The binder covered a surface of an Hcp1 family type VI secretion system effector made up mostly of β-strands. The first strand of this 91-residue minibinder ran alongside one of the target's strands, while its first helix lay against neighbouring side chains. All structures and binding effects described here were predicted by computation, and none was measured.

Target sequence: MRTHDSFLKLKNIKGQSKHKKAEDQIELVGWRWGVQNASSSSTAAGLSVGKAVPDELTFVHDYDTASTALMMACAKGTHIDDGKLTVFVAGEGQQEYLTVTLKGVMVTSVKHSTTEEGLLQETVTLAFHDIEFEHKALDDKGKPQASSKCGWNVKSTEVR

Starting binder sequence: GFYVYMDFQSGVDPALAFQIAALALTYFQDPGAPTFDELLARARRLVAASGGDYDLEIRREDDGSLTVELRVRDDRGRRRSFRARFSDLDQ

Modelled complex:
Amino acid sequence: MRTHDSFLKLKNIKGQSKHKKAEDQIELVGWRWGVQNASSSSTAAGLSVGKAVPDELTFVHDYDTASTALMMACAKGTHIDDGKLTVFVAGEGQQEYLTVTLKGVMVTSVKHSTTEEGLLQETVTLAFHDIEFEHKALDDKGKPQASSKCGWNVKSTEVR
Amino acid sequence: GFYVYMDFQSGVDPALAFQIAALALTYFQDPGAPTFDELLARARRLVAASGGDYDLEIRREDDGSLTVELRVRDDRGRRRSFRARFSDLDQ
């Protein structure tokens, strides 16, 4: 039994989620991301110089109704205004535990594979102009405590 | 600079993963408060309290990086993992 779920909402792209707090979002098999504080001499186009350099965000999902839109967005270089990845903690009512908010999103890669059962999965990579994390710590009864945020703006090179 | 990397798969308890990652980050930023042994002890207690059948690995790498891996098998025997890496890029 899965005790935690991750979902991705991309503006104007519908997935198949029936989760009440994430209806029509893309249900994720997994996701990964990193950030480095690059040298002050970095001059890569569209990246910060001497500031934090976030990786592109990569996620995996089973082929679903979002798949054709993701492939077309990648092929066309479609700009997606907003994205939000939400991680829920299992339990009655499931609570948001972590959110990752993306702005100025582009699908840079879509790669297909099959599971051992013969089902299609996609590995999708997103570029973005801004990424923000919000962690909502929970007490032992699942009630939200304090939250903390951090974020990076790739275009402006601001860290907050 | 530094590099923080996380790789999260569905099936791993995100609260457990982030609690351990937070401990690891605290150690990485100021070794000695906690010490590495204290980090391991606290992380293992979190795993035990979770009730899940997790395998936890925390390593100090030769280059000074810290890696965290929390692994579990789901009901179908599929491996699920959380991984984090903390690296100091200034050297």

In the starting design, binder residues Phe2, Val4, Met6, Phe8 and Ser10 formed backbone hydrogen bonds with the target's Asn37, Val35, Trp33, Trp31 and Val29, respectively. Binder Tyr3 lay over target Gly34 to Gln36 and hydrogen-bonded to Asp55, while binder Tyr5 and Asp7 rested against target Arg32. The helix met the target's Val87, Tyr97 and Leu98. Each trial changed one binder residue in the working design, the best obtained up to that point.

## Trial 1: Gly52

With glycine 52 changed to alanine, the binder was expected to hold the target about as tightly as before. Neither residue made lasting contact with the target from this loop, so the added methyl group presumably had little to act on. A hydrogen bond appeared elsewhere, between binder Ser10 and target Asp5, without evident benefit. The starting sequence remained the working design.

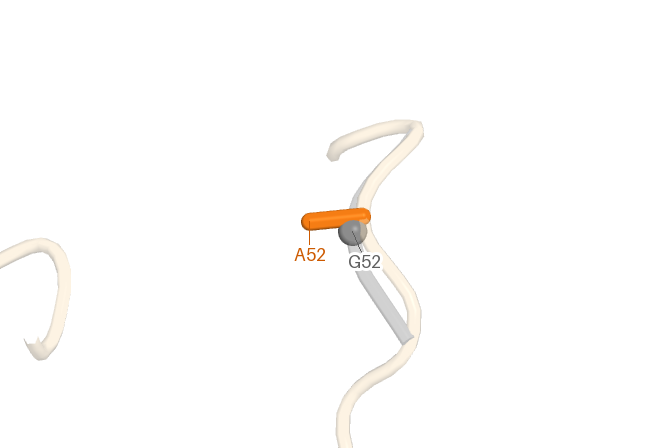
The change of glycine 52 to alanine, with the old residue in gray and the new in orange; target residues, blue in the close-ups, are too distant to be drawn here. Each close-up shows one of several predicted models, with close polar atoms joined by dashes; the text counts only contacts that most of the models share.

## Trial 2: Ala15

Changing alanine 15 to valine put the variant ahead of the working design in the prediction. From the first helix, alanine had touched only the target's Tyr97, whereas valine reached His135 as well. The branched, nonpolar side chain probably filled the space beside these rings more completely. Elsewhere, binder Asp75 gained a hydrogen bond to target Thr3, and binder Ser10 lost its packing against target Val29. Val15 was carried forward.

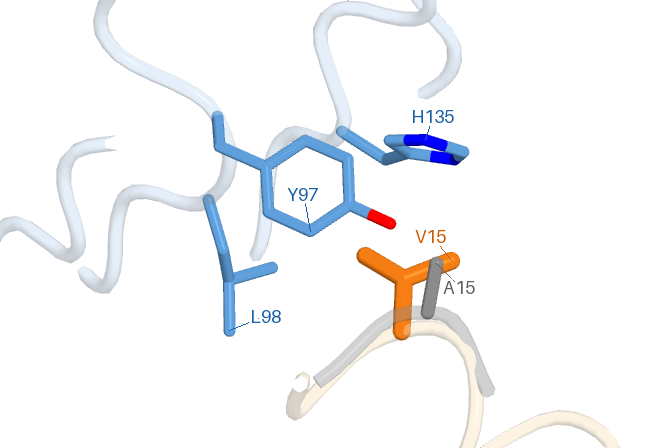
Alanine 15 to valine near target Tyr97, Leu98 and His135, with the old binder laid onto the new pose.

## Trial 3: Gln19

The model suggested that changing glutamine 19 to arginine enhanced recognition of the target. Glutamine, one helical turn beyond Val15, had made no persistent contact, and arginine only grazed the target's His135. So slight a contact explained little, although the longer, positively charged side chain may have suited the edge of the interface. Arg19 joined the working design.

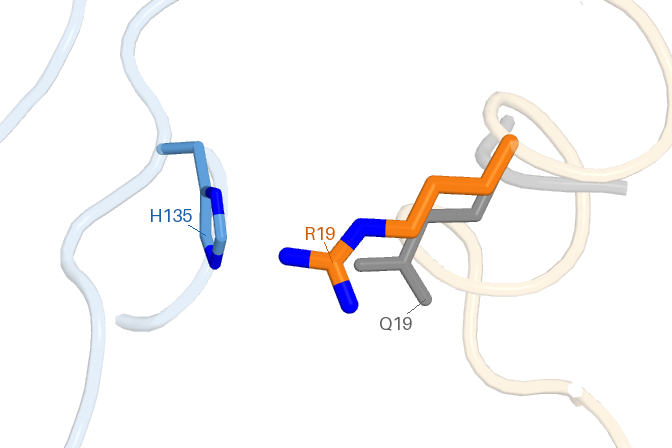
Glutamine 19 to arginine, shown with target His135.

## Trial 4: Gln9

The binder with glutamine 9 changed to arginine was predicted to underperform the working design by a wide margin. Glutamine, on the first strand, had brushed the target's Val29 and Gly30. The arginine variant could not be placed reliably on the target, so its contacts were unknown. A long cationic side chain may have been unwelcome on the side of the strand facing target Arg32. Gln9 was retained.

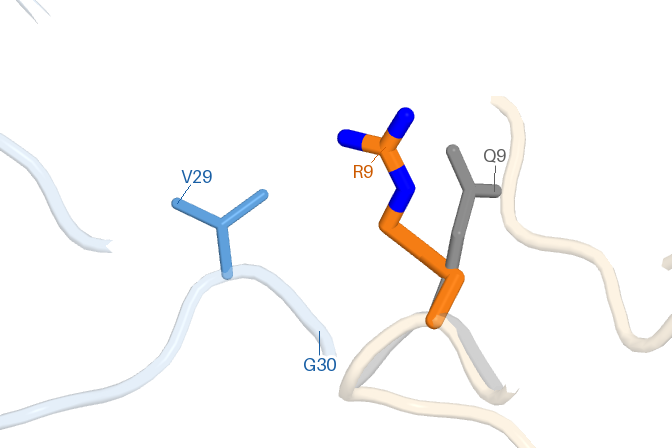
Glutamine 9 to arginine, shown with target Val29 and Gly30.

## Trial 5: Pro14

Changing proline 14 to glutamate appeared, by computation, to weaken binding greatly. The proline ring, early in the first helix, had nestled among the target's His4, Val87, Tyr97 and Leu98, and the glutamate variant gave no dependable model of the complex. The likely causes were the cost of burying a charge in a largely nonpolar hollow and the loss of proline's rigidity. Pro14 stayed.

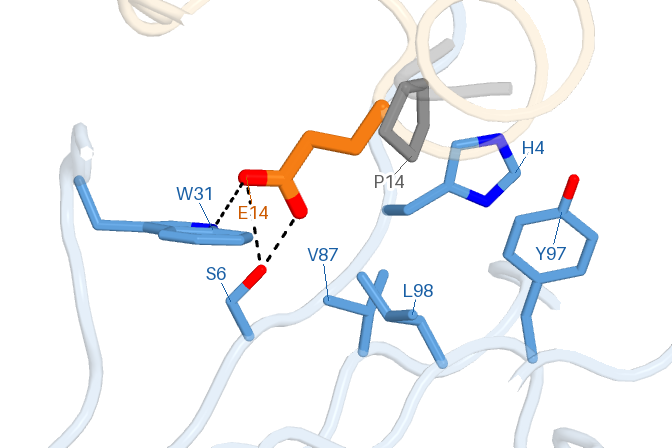
Proline 14 to glutamate among target His4, Val87, Tyr97 and Leu98.

## Trial 6: Phe8

A variant with phenylalanine 8 changed to tryptophan was expected to bind far more weakly than the working design. Tryptophan preserved this strand position's backbone hydrogen bond and packing with target Trp31, and also reached Leu98. Binder Ser10 gained a hydrogen bond to target Asp5, and binder Phe18 met target Tyr97. However, the salt bridge from binder Asp7 to target Arg32 disappeared, as did the contacts of binder Gly11 and Asp13 with target His4. The larger ring had probably displaced its surroundings, and the change was discarded.

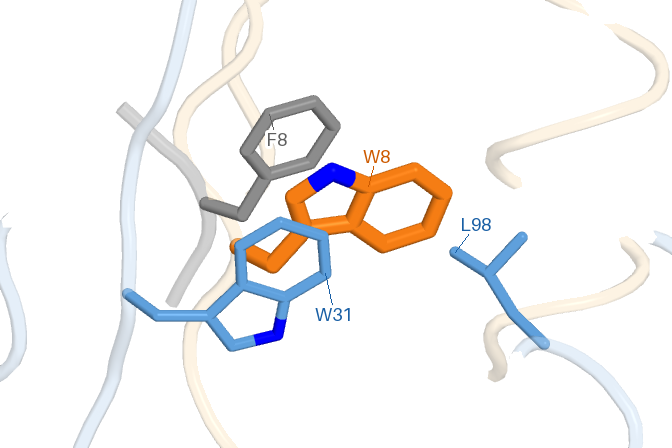
Phenylalanine 8 to tryptophan, shown with target Trp31 and Leu98.

## Trial 7: Phe2

When phenylalanine 2 was changed to tryptophan, the variant came out ahead of the working design in predicted binding. Both residues lay against the target's Asn37 and shared a backbone hydrogen bond with it, but tryptophan extended to Val35 too. At this end of the strand there was apparently room for the broader ring to cover more nonpolar surface. Trp2 was kept alongside Val15 and Arg19.

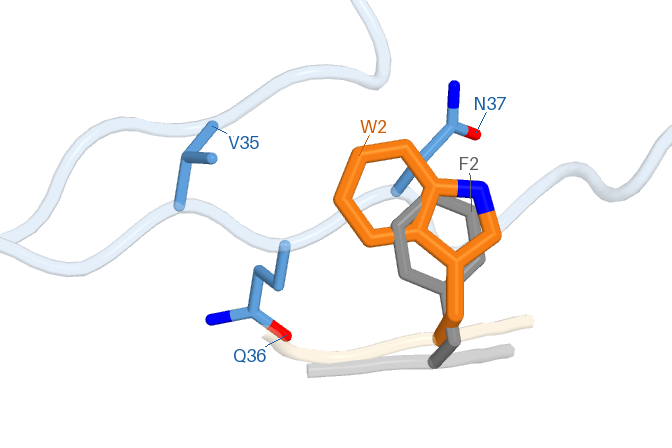
Phenylalanine 2 to tryptophan beside target Val35, Gln36 and Asn37.

## Trial 8: Phe8

According to the model, changing phenylalanine 8 to glutamate severely hindered recognition of the target. Phenylalanine had rested against the target's Trp31, whereas the glutamate variant found no well-defined placement. A carboxylate would give up the aromatic packing and be costly to strip of water. Together with the tryptophan result, this suggested a site that required both nonpolar character and a particular shape. Phe8 was retained.

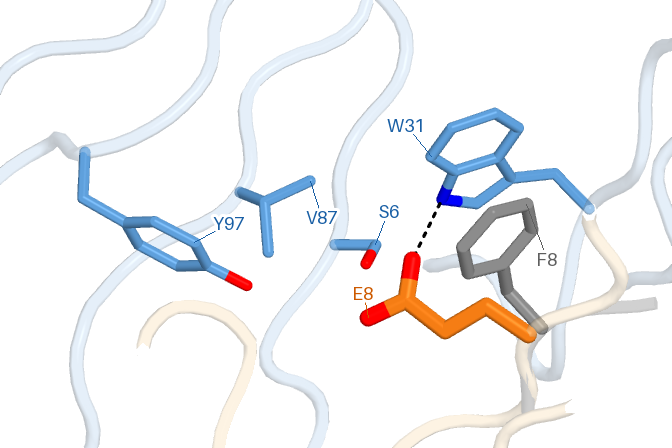
Phenylalanine 8 to glutamate, shown with target Ser6, Trp31, Val87 and Tyr97.

## Trial 9: Gly1

The binder with glycine 1 changed to tyrosine fell far short of the working design in the prediction. The terminal glycine had only skimmed the target's Asn37, Ala38 and Ser40, while tyrosine pressed against these and Ser39. Binder Arg76 also ceased to lie near the like-charged target Arg2. Both differences looked favourable, so the contacts did not account for the result. Gly1 remained.

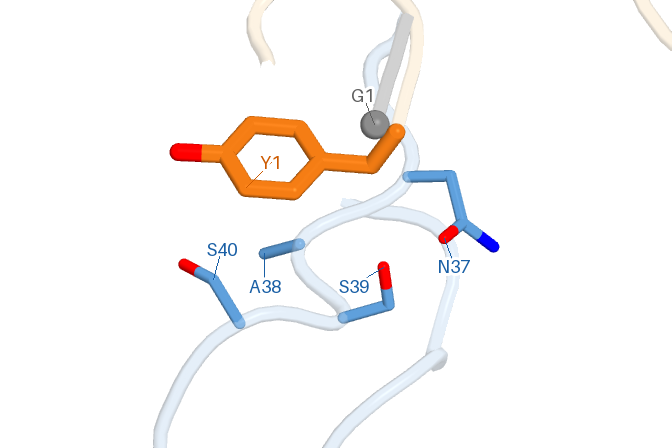
Glycine 1 to tyrosine beside target Asn37, Ala38, Ser39 and Ser40.

## Trial 10: Asp7

Changing aspartate 7 to isoleucine was computed to weaken binding sharply. Isoleucine still lay against the target's Arg32 from the first strand, but could not replace aspartate's salt bridge. Binder Met6 also lost its packing with target Trp33, and binder Gly11 and Asp13 parted from target His4, although binder Phe18 gained contact with target Tyr97. The charge pair may therefore have helped to seat the whole strand. Asp7 was kept.

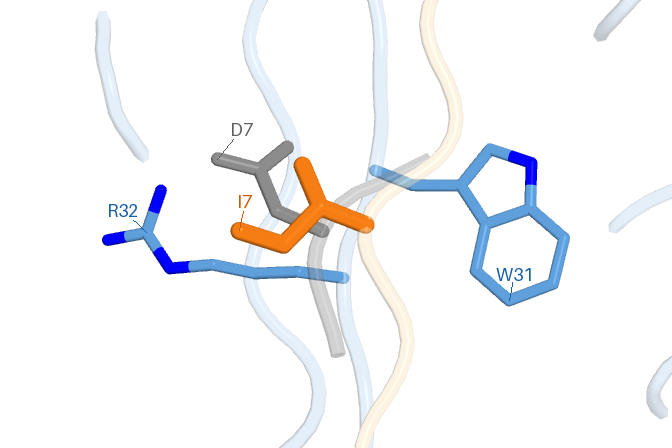
Aspartate 7 to isoleucine, shown with target Trp31 and Arg32.

## Trial 11: Val15

Returning valine 15 to alanine was expected to leave the binder much weaker than the working design. Alanine still touched the target's Tyr97 but no longer reached His135. Binder Asp13 lost its hydrogen bond and packing with target Tyr97, binder Phe18 left target Trp31, and binder Pro14 picked up target Val89. This rearrangement suggested that valine's bulk helped to position the helix, in agreement with the second trial. Val15 stayed.

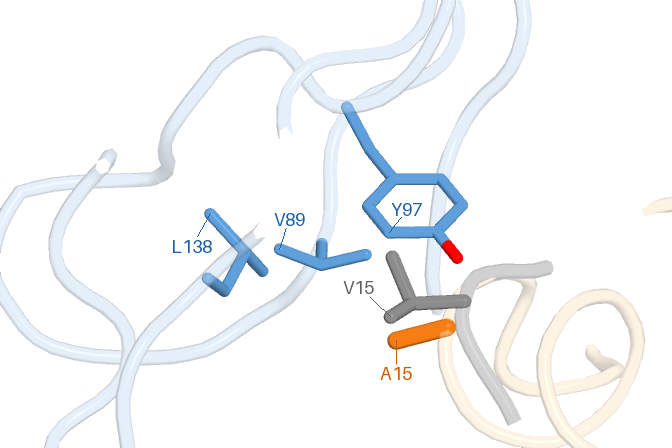
Valine 15 to alanine near target Val89, Tyr97 and Leu138, with the old binder laid onto the new pose.

## Trial 12: Arg19

With arginine 19 changed to lysine, the variant came out roughly level with the working design in the prediction. Arginine's marginal contact with target His135 vanished, and lysine made no regular contact of its own. That touch was thus apparently dispensable, and the earlier advantage over glutamine may have come from the positive charge or length that both residues share. The working design kept Arg19.

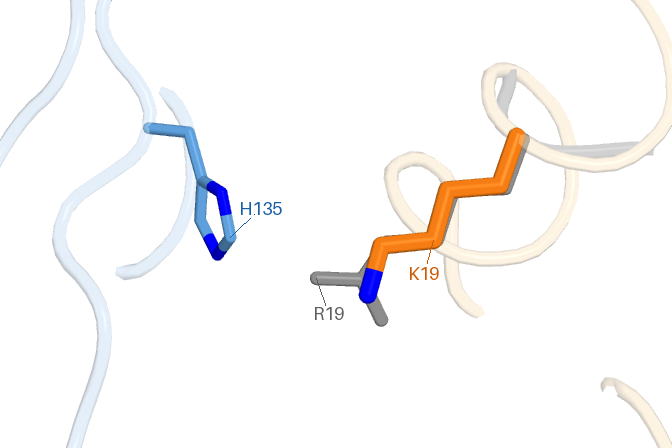
Arginine 19 to lysine, shown with target His135.

## Trial 13: Tyr54

The model indicated that changing tyrosine 54 to histidine greatly impaired recognition of the target. This loop tyrosine had been in only glancing contact with the target's His4, and histidine made no sustained contact. So small a difference did not explain the size of the effect; tyrosine may instead have supported the binder's own structure. The change was not adopted.

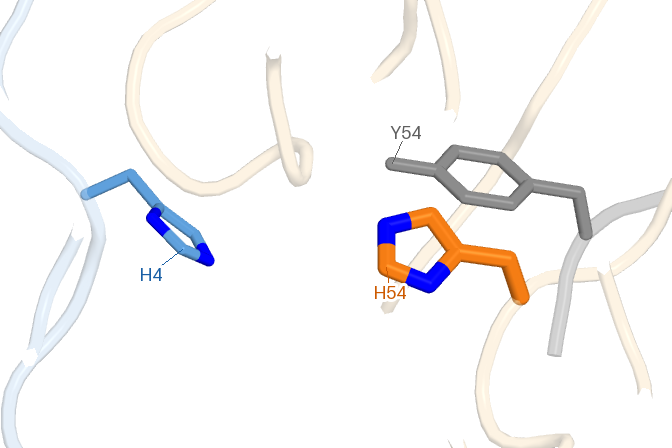
Tyrosine 54 to histidine, shown with target His4.

## Trial 14: Asp75

The binder with aspartate 75 changed to serine approximately matched the working design in predicted binding. Aspartate had reached from a loop to lie against the target's Arg2 and form a salt bridge, and serine kept neither interaction. Unlike the pair made by binder Asp7, this one seemed to contribute little, perhaps because it joined two flexible regions open to water. Asp75 was left in place.

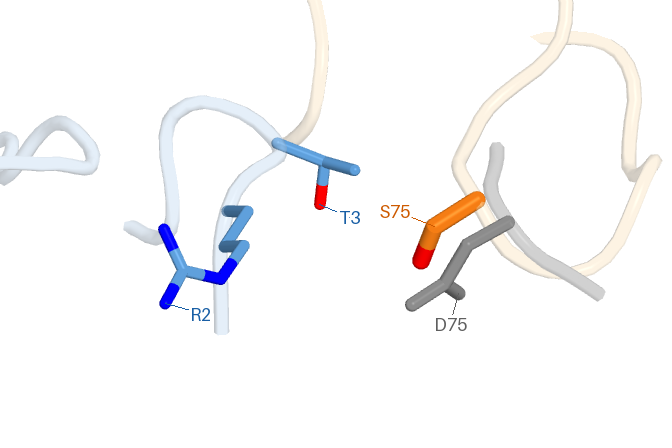
Aspartate 75 to serine, shown with target Arg2 and Thr3.

## Trial 15: Leu89

Changing leucine 89 to lysine was predicted to weaken binding. From the loop near the binder's C-terminus, leucine had covered the target's Gln36 and Ala38, whereas lysine retained only a faint contact with Gln36. The charged side chain probably favoured solvent and left this small patch uncovered. Leu89 was retained.

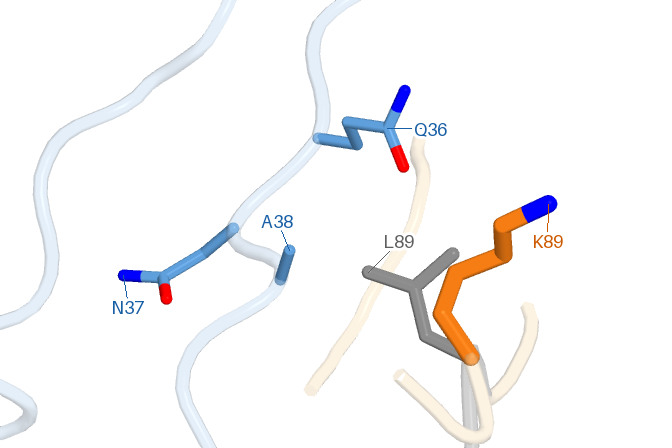
Leucine 89 to lysine beside target Gln36, Asn37 and Ala38.

## Trial 16: Asp13

A variant with aspartate 13 changed to glutamate was expected to bind much less tightly than the working design. In the loop preceding the first helix, aspartate had fitted against the target's His4 and Tyr97 and hydrogen-bonded to the latter. Glutamate held neither contact. Binder Met6, Asp7 and Ser10 also lost interactions with target Trp33, Arg32 and Val29, respectively, while binder Phe18 gained target Tyr97. Since the charge was unchanged, the extra methylene had probably put the carboxylate out of position. Asp13 stayed.

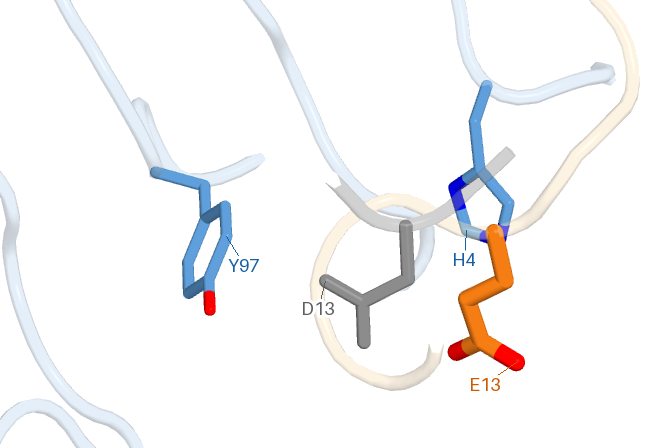
Aspartate 13 to glutamate, shown with target His4 and Tyr97.

## Trial 17: Phe8

Changing phenylalanine 8 to leucine left the variant far behind the working design in the prediction. Leucine maintained both the backbone hydrogen bond and the packing with target Trp31, so the contacts alone did not explain the loss. With tryptophan and glutamate also disfavoured, the simplest inference was that the site needed a flat ring of phenylalanine's size. Phe8 was kept.

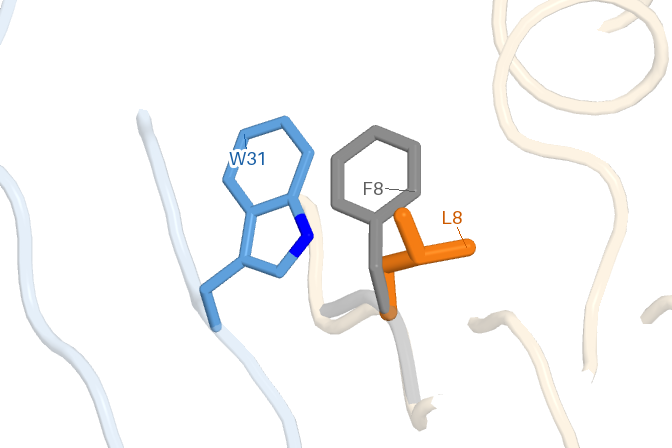
Phenylalanine 8 to leucine, shown with target Trp31.

## The final design and the target's preferences

The best design carried three changes: alanine 15 to valine, glutamine 19 to arginine and phenylalanine 2 to tryptophan. It was predicted to bind far better than the starting design, and its interface was modelled with confidence.

Final binder sequence: GWYVYMDFQSGVDPVLAFRIAALALTYFQDPGAPTFDELLARARRLVAASGGDYDLEIRREDDGSLTVELRVRDDRGRRRSFRARFSDLDQ

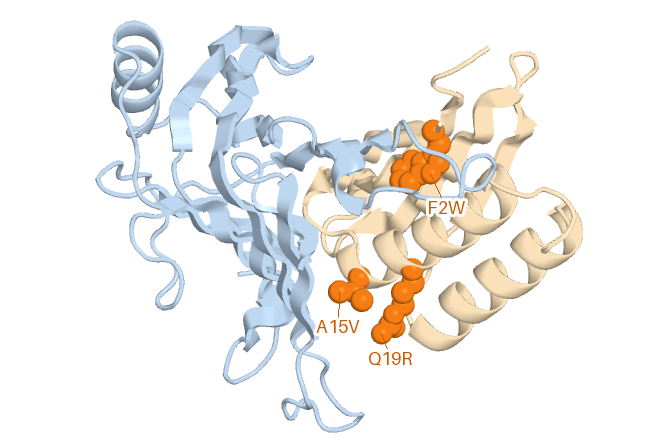
The whole final complex, with the target in pale blue, the binder in pale orange and the side chains that differ from the start as orange spheres.

The predictions favoured a binder whose first strand paired with the target from Val29 to Asn37. Along that strand, they preferred a broad aromatic at binder position 2 over target Val35 and Asn37, an acidic residue at 7 opposite Arg32, and phenylalanine at 8 against Trp31. Beyond it, they favoured the short carboxylate of binder Asp13 at target Tyr97, proline at 14 in the hollow lined by Val87 and Leu98, and valine at 15 reaching Tyr97 and His135. A nonpolar residue at binder position 89 suited target Gln36 and Ala38. Either arginine or lysine served at binder position 19, and positions 52 and 75 tolerated the changes tried.

The predictions argued against charged side chains at binder positions 8, 14 and 89, arginine at 9, tyrosine at 1 and histidine at 54. They also disfavoured removing the charge at 7, shrinking the side chain at 15, and even conservative replacement of Phe8 or Asp13. Added contacts were not enough in themselves: larger side chains were favoured where they appeared to fill available space while leaving the strand pairing and the neighbouring polar interactions intact.